Interviewer: Our antibody Fv covers a mostly helical patch, edged by loops, on pantothenate synthetase from Actinomycetes.

The target sequence is: MKFIVEVAFPLEPFNTYVRKGTAGAKIGEVLGAIKPEVMYFTDNGVGRGALMIVEVDSASQVPHVTEPLMLNFDASVHYRVAMAPEELQSAGLERYAAG

The starting Fv is: VH: EVQLQESGPSLVKPSQTLSLTCSVTGDSITNGSWSWIRKFPGNKLEYMGYINNYGNTGYHPSLKSRISITRDTSKNQYYLQLNSVTTEDTATYYCASVDAEVWGAGTTVTVSS VL: DIVLTQSPATLSVTPGDSVSLSCRASQSIHSQLHWYQQKSHESPRLLIKYAKTLESGIPSRFSGSGSGTDFTLSINSVETEDFGMYFCQQDYDDLDTFGGGTKLEIK

The two are predicted to dock like this:
């Protein structure tokens, strides 16, 4: 099951990591734990943020994605289900075409 | 394995400048960020400041007017300079990585006439 | 300044007892709280980082909990090697601060 994960980083502790020169190591540690399929740093409407695609087997694995972000960066994390084109195609949408 | 060793005088007179050296072995100092921390008599710890992997510094506001942290990458050393010391600067001085995961052994400095 | 208040100042216990040490921050520091042990004539040693993460090589009888303003270091079944000073430290901003320490001593 894939999720689109949207991350917002508060100014602290991130700014402190930047000033102390530890931000790169911290980001690397967190990405090594999460192993996203795709990730970009981007503005998520509130400044410093990231967008990633992750795959998990069950809902109980969602904290393995969200906790490293929250604990290391004090991040706000939002996620939603994502479907690949093949998954949409397998949904049987023809059943709704009666008419 | 990264190791840190403090060196410098054990006695400094009031109004003089305290100068300490931290020698780093096991990695280049440009691959990390480094700090000075001191422990006062009575076991109070104070984070004095840091020098990051780019050579930029940050200092405790109460020390900002008289502290300087510098480095010499060719010697793999970084330095503490504390001007205009008083007896209240008597402490054990530690060098440490900026995340304080690795510490030197510490050096005790007494400020006395 | 973010002030960290540790309590109690001294904790007297018998080996085998389980204990909890408190650290309270003057404002929320989320999970940016770290715990150190310092024995006599030694430099401080990191025990717990980010409130809950046990540092490599530290015995599992140590654990940390809390977030925001209230944090706890727990030692399950104190051993004779555990006596000494314990400090909390925050790095939420550039002005790192330490708590005043808790002395863990033999009863």
């Amino acid at each position: 099951m894939k999720f689109i994960v949207e991350v917002a980083f508060p100014l602290e502790p991130f700014n402190t990591y930047v000033r102390k020169g530890t931000a790169g190591a911290k980001i690397g540690e967190v990405l090594g734990a999460i192993k996203p399929e795709v990730m970009y740093f981007t503005d998520n409407g509130v400044g410093r943020g990231a967008l990633m695609i992750v795959e998990v087997d069950s809902a109980s694995q969602v904290p393995h994605v969200t906790e490293p972000l929250m604990l290391n960066f004090d991040a706000s994390v939002h996620y939603r289900v994502a479907m690949a084109p093949e998954e949409l195609q397998s949904a049987g949408l023809e059943r709704y075409a009666a008419g | 394995e990264v190791q840190l060793q403090e060196s410098g005088p054990s006695l400094v007179k009031p109004s003089q400048t305290l100068s300490l050296t931290c020698s780093v072995t096991g990695d280049s100092i440009t691959n990390g960020s480094w700090s000075w921390i001191r422990k006062f008599p009575g076991n109070k710890l104070e984070y004095m400041g840091y020098i990051n992997n780019y050579g930029n510094t940050g200092y405790h506001p109460s020390l900002k007017s008289r502290i300087s942290i510098t480095r010499d990458t060719s010697k793999n050393q970084y330095y503490l300079q504390l001007n205009s010391v008083t007896t209240e600067d008597t402490a054990t001085y530690y060098c440490a990585s900026v995340d304080a995961e690795v510490w030197g052994a510490g050096t005790t400095v007494t400020v006395s006439s | 300044d973010i002030v960290l208040t540790q309590s109690p100042a001294t904790l007297s216990v018998t080996p085998g007892d389980s204990v909890s040490l408190s650290c309270r921050a003057s404002q929320s520091i989320h999970s940016q709280l770290h715990w150190y042990q310092q024995k006599s004539h030694e430099s401080p040693r990191l025990l717990i980082k980010y409130a809950k993460t046990l540092e490599s090589g530290i015995p599992s009888r140590f654990s940390g909990s809390g977030s925001g303003t209230d944090f706890t270091l727990s030692i399950n079944s104190v051993e004779t090697e555990d006596f000494g000073m314990y400090f909390c430290q925050q790095d939420y901003d550039d002005l790192d601060t330490f708590g005043g320490g808790t002395k863990l001593e033999i009863k």

Designer: All the structures and outcomes here are computed, not measured. H: and L: mark the binder's heavy and light chains, each numbered sequentially, and unprefixed residues are the target's. Each candidate is compared with the reference, the best design so far.

Interviewer: Is the H:N52Q variant predicted to bind more strongly?

Designer: No, it appears to bind more weakly. H:N52, in CDR-H2, hydrogen-bonds to the R19 backbone and rests against K20. The longer glutamine yields no reliable pose, so the cause is unclear.

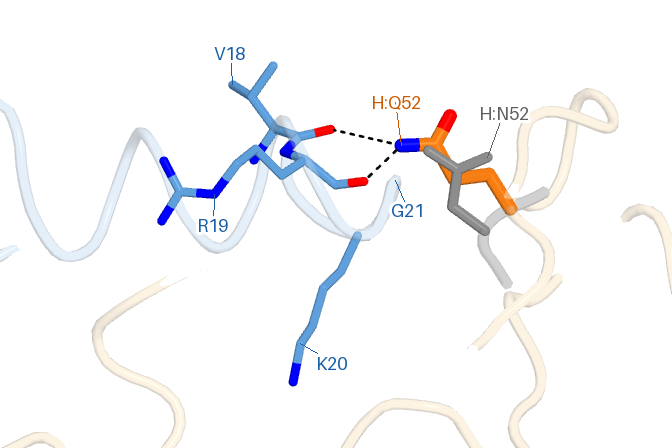
H:N52Q beside V18, R19, K20 and G21, with the old side chain gray, the new one orange and target residues blue. In every panel, a dashed line is a polar contact in that particular model; the text follows the consensus of the predictions, so the two can differ.

Interviewer: Could H:V98S with L:D94T give a tighter hold?

Designer: No, a looser hold is predicted. H:V98 in CDR-H3 lies against K20, while L:D94 in CDR-L3 hydrogen-bonds to T16 and forms a salt bridge with R19. Threonine lacks that charge, but the new pose is uncertain and neither substitution can be singled out.

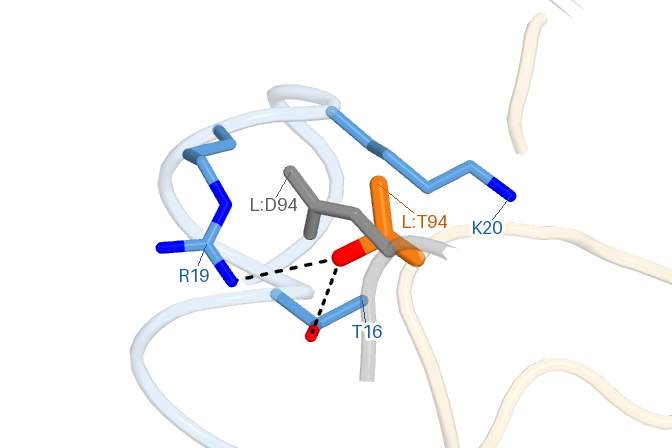
L:D94T with T16, R19 and K20.

Interviewer: Can I order H:S33R with L:D96T without worrying about losing binding?

Designer: No, predicted binding drops. H:S33 in CDR-H1 hydrogen-bonds to the K20 backbone, and L:D96 in CDR-L3 pairs with its charge. Adding a positive charge and removing a negative one plausibly disfavors that lysine, though the model gives no dependable pose.

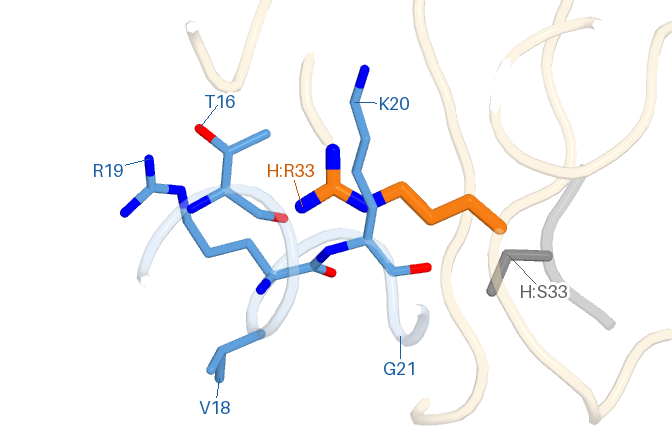
H:S33R laid onto the earlier design's pose, near T16, R19 and K20.

Interviewer: I'm tempted to drop L:D93K from the panel. Would I miss a better binder?

Designer: Yes, keep it; it is predicted to bind better and becomes the reference. The CDR-L3 aspartate only grazes E12 and T16, whereas lysine settles against E12, probably a better match for that acid. L:Y92 gains contact with P13, although L:D94 loses its R19 salt bridge.

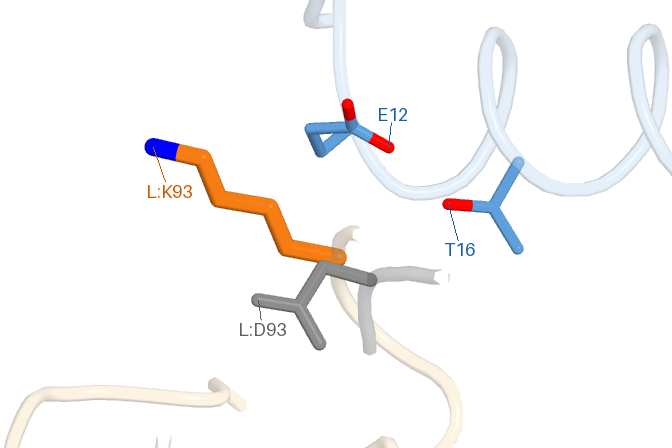
L:D93K with E12 and T16.

Interviewer: Is H:V98L predicted to bind more strongly?

Designer: No, it appears weaker. Valine sits against K20, and leucine may be too large there, but its pose is too uncertain to tell.

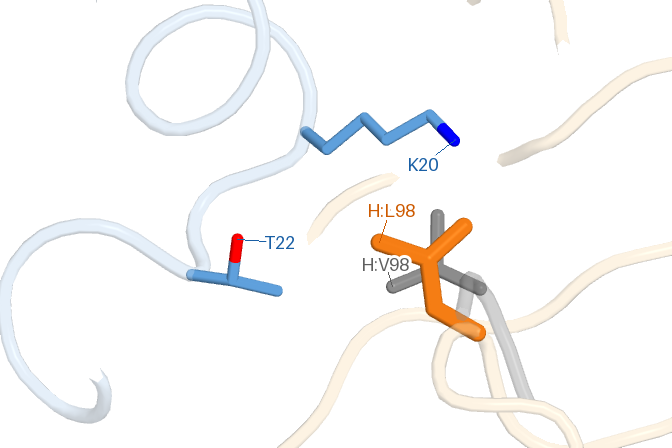
H:V98L with K20 and T22.

Interviewer: Could H:Y50F with L:D91E tighten the hold?

Designer: Yes, the predicted hold is tighter, and both carry forward. In CDR-H2, phenylalanine gives up tyrosine's hydrogen bond to the R19 backbone but stays against R19 and K20. In CDR-L3, L:D91 hardly reaches T16 or K20, while the longer glutamate meets Y17 and forms a salt bridge with K20. H:V98 also gains a backbone hydrogen bond to K20. The added reach may help, but the substitutions share the credit.

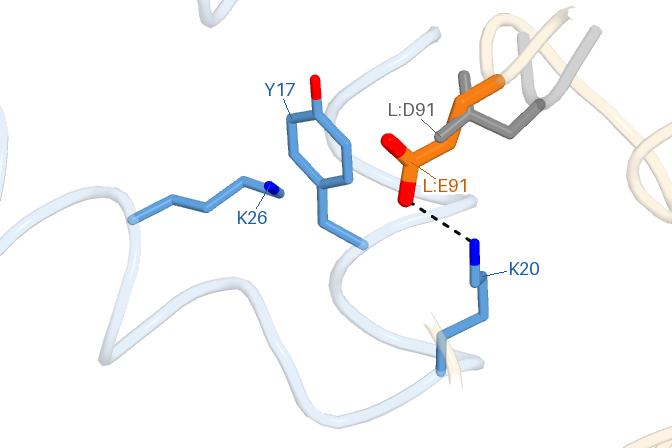
L:D91E with Y17, K20 and K26.

Interviewer: Can I order H:V98Q without risking binding?

Designer: No, predicted binding falls sharply. Glutamine lies against T22, losing valine's contact and backbone hydrogen bond with K20. A new salt bridge from H:D99 to K26 evidently doesn't compensate.

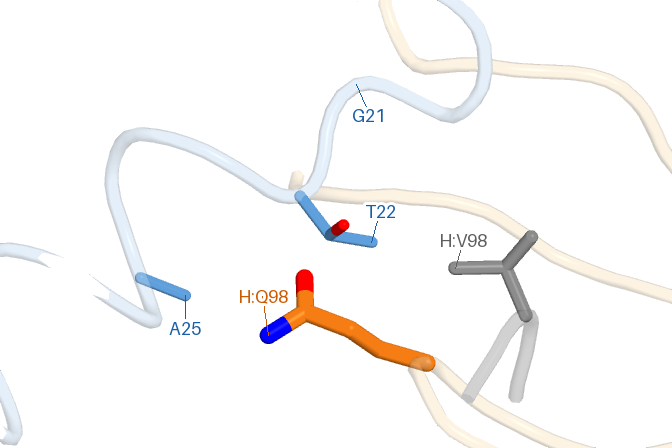
H:V98Q near G21, T22 and A25, with the old binder laid onto the new pose.

Interviewer: Would dropping H:N52T with L:S31N mean missing a better binder?

Designer: No, drop it; predicted binding declines. Threonine touches K20 and G21 but loses the bond to the R19 backbone. In CDR-L1, asparagine bonds to the backbone of L71, which serine only brushes, yet L:Q32 and L:Y50 lose hydrogen bonds to N72. Either substitution could be responsible.

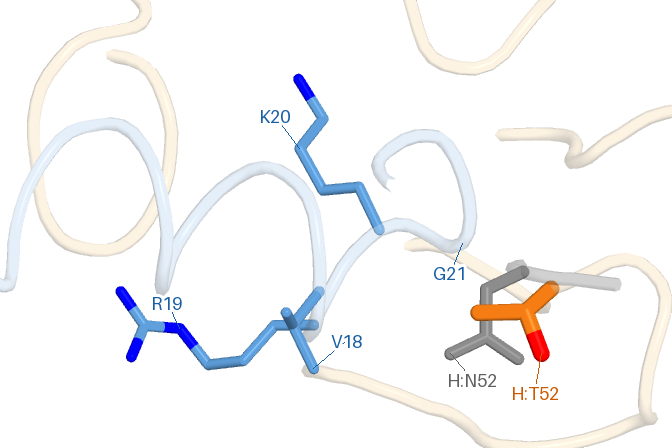
H:N52T with V18, R19, K20 and G21.

Interviewer: Is H:S33A with L:Y50V predicted to bind more strongly?

Designer: No, it appears comparable, so the reference stays. Alanine gives up serine's bond to the K20 backbone. In CDR-L2, valine keeps tyrosine's contact with L71 but not its hydrogen bonds to K26 and N72. Gains elsewhere, including a salt bridge from framework residue L:K49 to E29, may offset this.

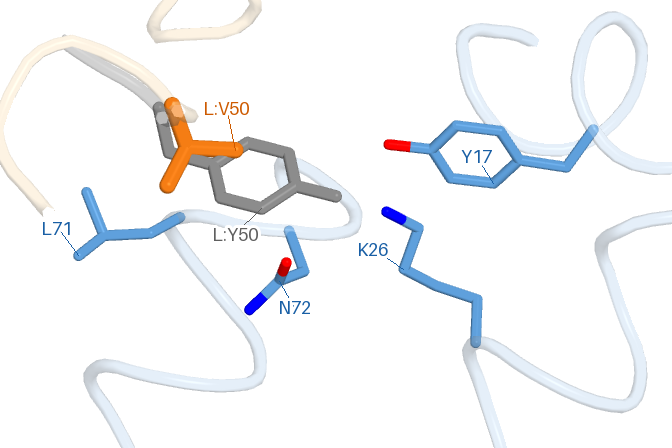
L:Y50V with Y17, K26, L71 and N72.

Interviewer: Could H:N52T with L:K93H give a tighter hold?

Designer: No, the modelled hold is far looser. Threonine again lacks the R19 backbone bond, and histidine, shorter than lysine and mostly neutral, scarcely reaches E12. H:V98 also loses its K20 hydrogen bond. The two substitutions' effects can't be separated.

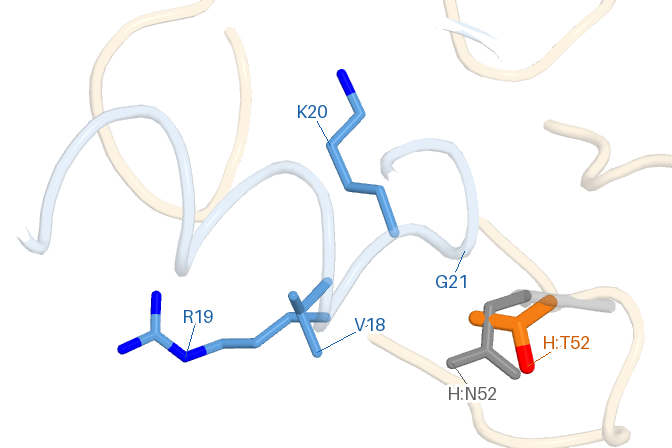
H:N52T beside V18, R19, K20 and G21.

Interviewer: Can I safely order L:H30K with L:S31H?

Designer: Yes, binding is expected to improve, and this becomes the reference. Lysine turns histidine's hydrogen bond with D74 into a salt bridge, and the new histidine rests on L71, which serine hardly touches. Charge pairing and fuller contact could both contribute in CDR-L1.

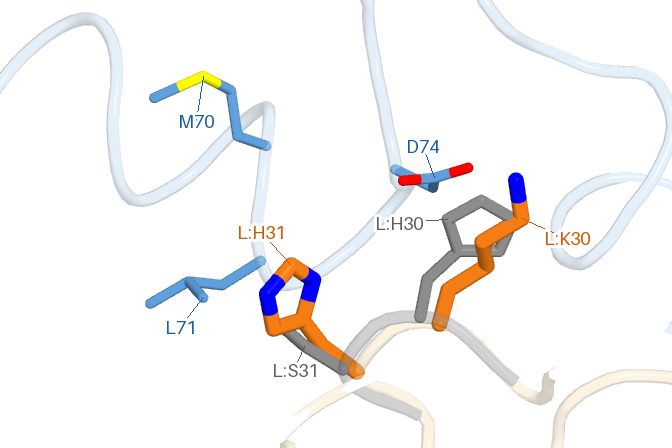
L:H30K and L:S31H with M70, L71 and D74.

Interviewer: If I drop L:Y50F with L:D96N, do I miss a better binder?

Designer: No, predicted binding declines. Phenylalanine stays against L71 and N72 but cannot hydrogen-bond to K26 or N72. Asparagine reduces the K20 salt bridge to a hydrogen bond. I suspect the lost charge, since the candidate with L:Y50V holds up without those tyrosine bonds, but neither substitution is isolated.

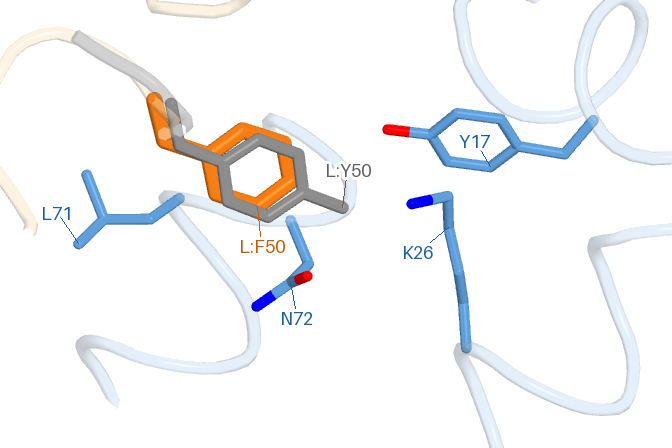
L:Y50F with Y17, K26, L71 and N72.

Interviewer: Is H:N52L with H:V98T predicted to bind more strongly?

Designer: No, it appears comparable and isn't kept. Leucine touches K20 but loses the R19 backbone bond. Threonine, about valine's size, preserves the K20 contacts and adds a hydrogen bond to its backbone. Elsewhere, salt bridges form with K26 and E29 while H:S33 loses its K20 bond, so the changes may cancel.

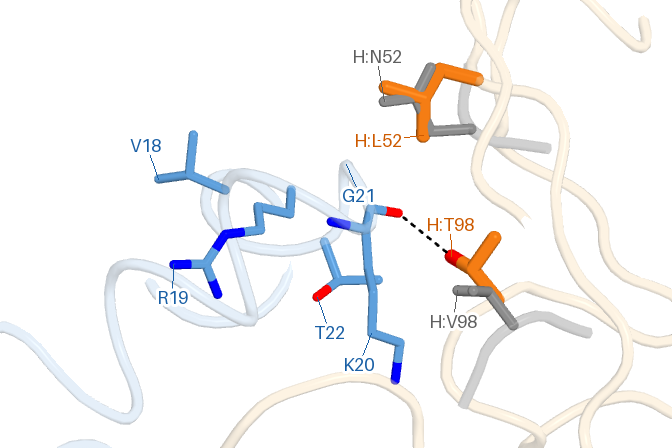
H:N52L and H:V98T with R19, K20, G21 and T22.

Interviewer: Could L:Y92F tighten the hold?

Designer: No, the predicted hold stays similar, and tyrosine remains. Both CDR-L3 rings lie against E12 and P13, with the same backbone hydrogen bond to T16, so the hydroxyl seems dispensable.

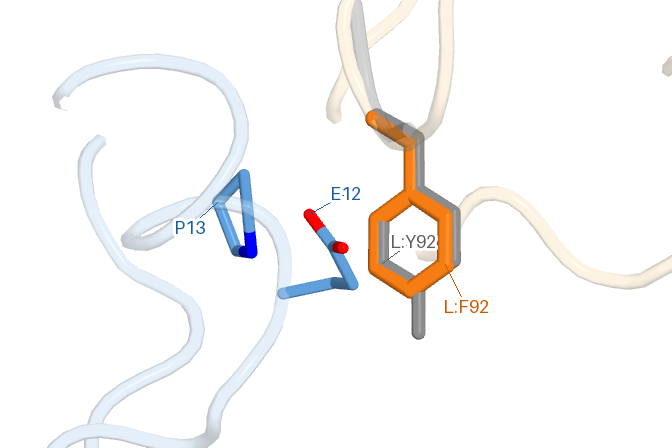
L:Y92F with E12 and P13.

Interviewer: Can I order H:V98A without worrying about losing binding?

Designer: Yes, predicted binding improves, making this the reference. Alanine sheds valine's side-chain contact with K20 but keeps the backbone hydrogen bond. H:S33 now also bonds to the G21 backbone, and L:K49 pairs with E29. A smaller residue may let the heavy chain settle closer, consistent with the poorer leucine and glutamine results. Serine is small too, but its result is entangled with L:D94T.

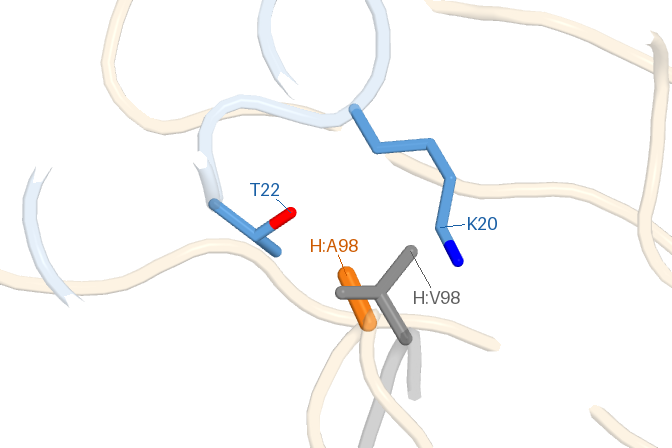
H:V98A with K20 and T22.

Interviewer: I'm tempted to drop H:N52Q on this reference. Would I miss a better binder?

Designer: No, it is predicted to bind about the same, so asparagine stays. Glutamine loses the R19 backbone bond and merely skims V18 through G21. The same substitution sets back the starting design, so its cost seems to depend on the surrounding interface.

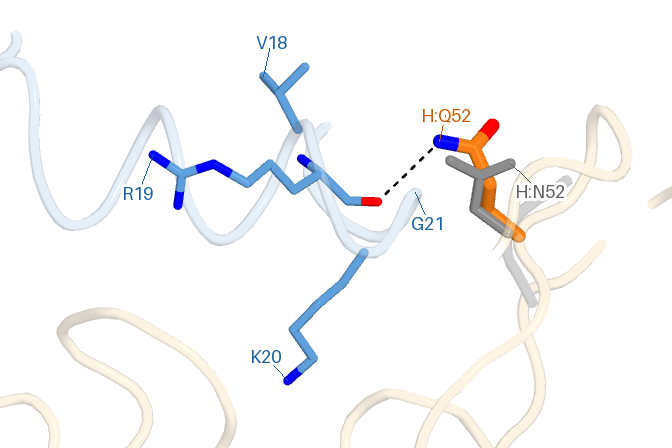
H:N52Q with V18, R19, K20 and G21.

Interviewer: Is L:Y50W with L:Y92R predicted to bind more strongly?

Designer: No, it appears weaker. Tryptophan spreads across Y17, K26, L71 and N72, trading a hydrogen bond to K26 for one to N72. Arginine bonds to the E12 backbone and pairs with D74, but abandons the ring's contact with E12 and P13 and the backbone bond to T16. L:Q32 also loses its Y17 hydrogen bond. Those losses may outweigh the gains, though either substitution could be the cause.

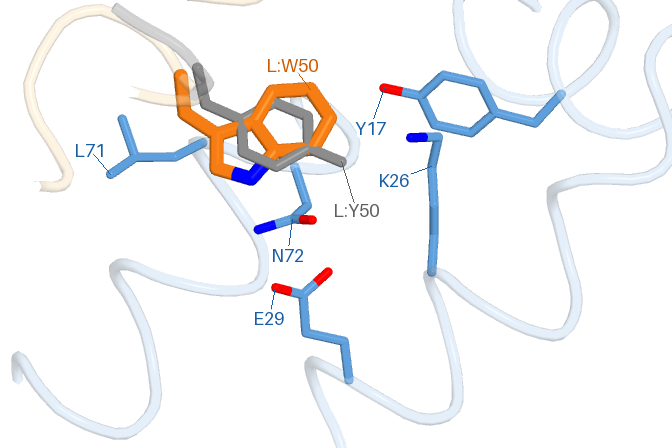
L:Y50W with Y17, K26, E29, L71 and N72.

Interviewer: Which design comes out best overall?

Designer: The one carrying H:Y50F, H:V98A, L:H30K, L:S31H, L:D91E and L:D93K. It is predicted to bind far better than the start, with a confidently modelled interface.

Its sequence is: VH: EVQLQESGPSLVKPSQTLSLTCSVTGDSITNGSWSWIRKFPGNKLEYMGFINNYGNTGYHPSLKSRISITRDTSKNQYYLQLNSVTTEDTATYYCASADAEVWGAGTTVTVSS VL: DIVLTQSPATLSVTPGDSVSLSCRASQSIKHQLHWYQQKSHESPRLLIKYAKTLESGIPSRFSGSGSGTDFTLSINSVETEDFGMYFCQQEYKDLDTFGGGTKLEIK

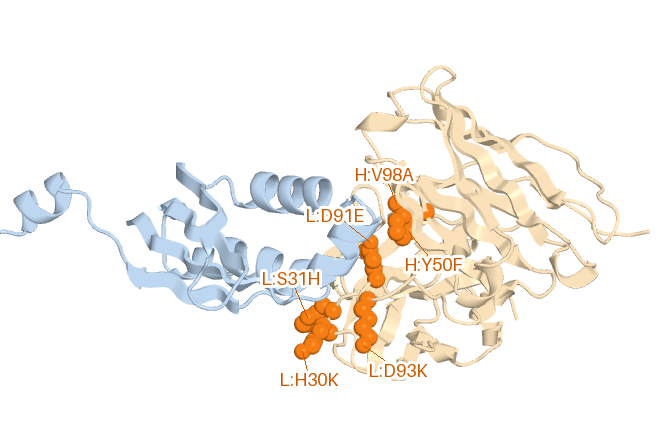
The final complex, with the target pale blue, the binder pale orange and side chains that differ from the start as orange spheres.

Interviewer: What does this target want from a binder?

Designer: The predictions favor a design centered on K20. Acidic L:E91 and L:D96 pair with its charge, L:E91 also reaching K26. H:F50 lies against K20 and R19, H:S33 and the backbone of H:A98 hydrogen-bond to K20, and H:N52 bonds to the R19 backbone.

Around that center, they favor lysines at L:30 and L:93, facing D74 and E12, an aromatic ring at L:92 over P13, and histidine at L:31 against L71. L:Q32 and L:Y50 supply hydrogen bonds around Y17, K26 and N72, though L:Y50 seems less essential.

They disfavor leucine and especially glutamine at H:98. With less certainty, because these come from paired substitutions, they also argue against threonine at H:52, arginine at H:33 or L:92, and removing the charge at L:93, L:94 or L:96.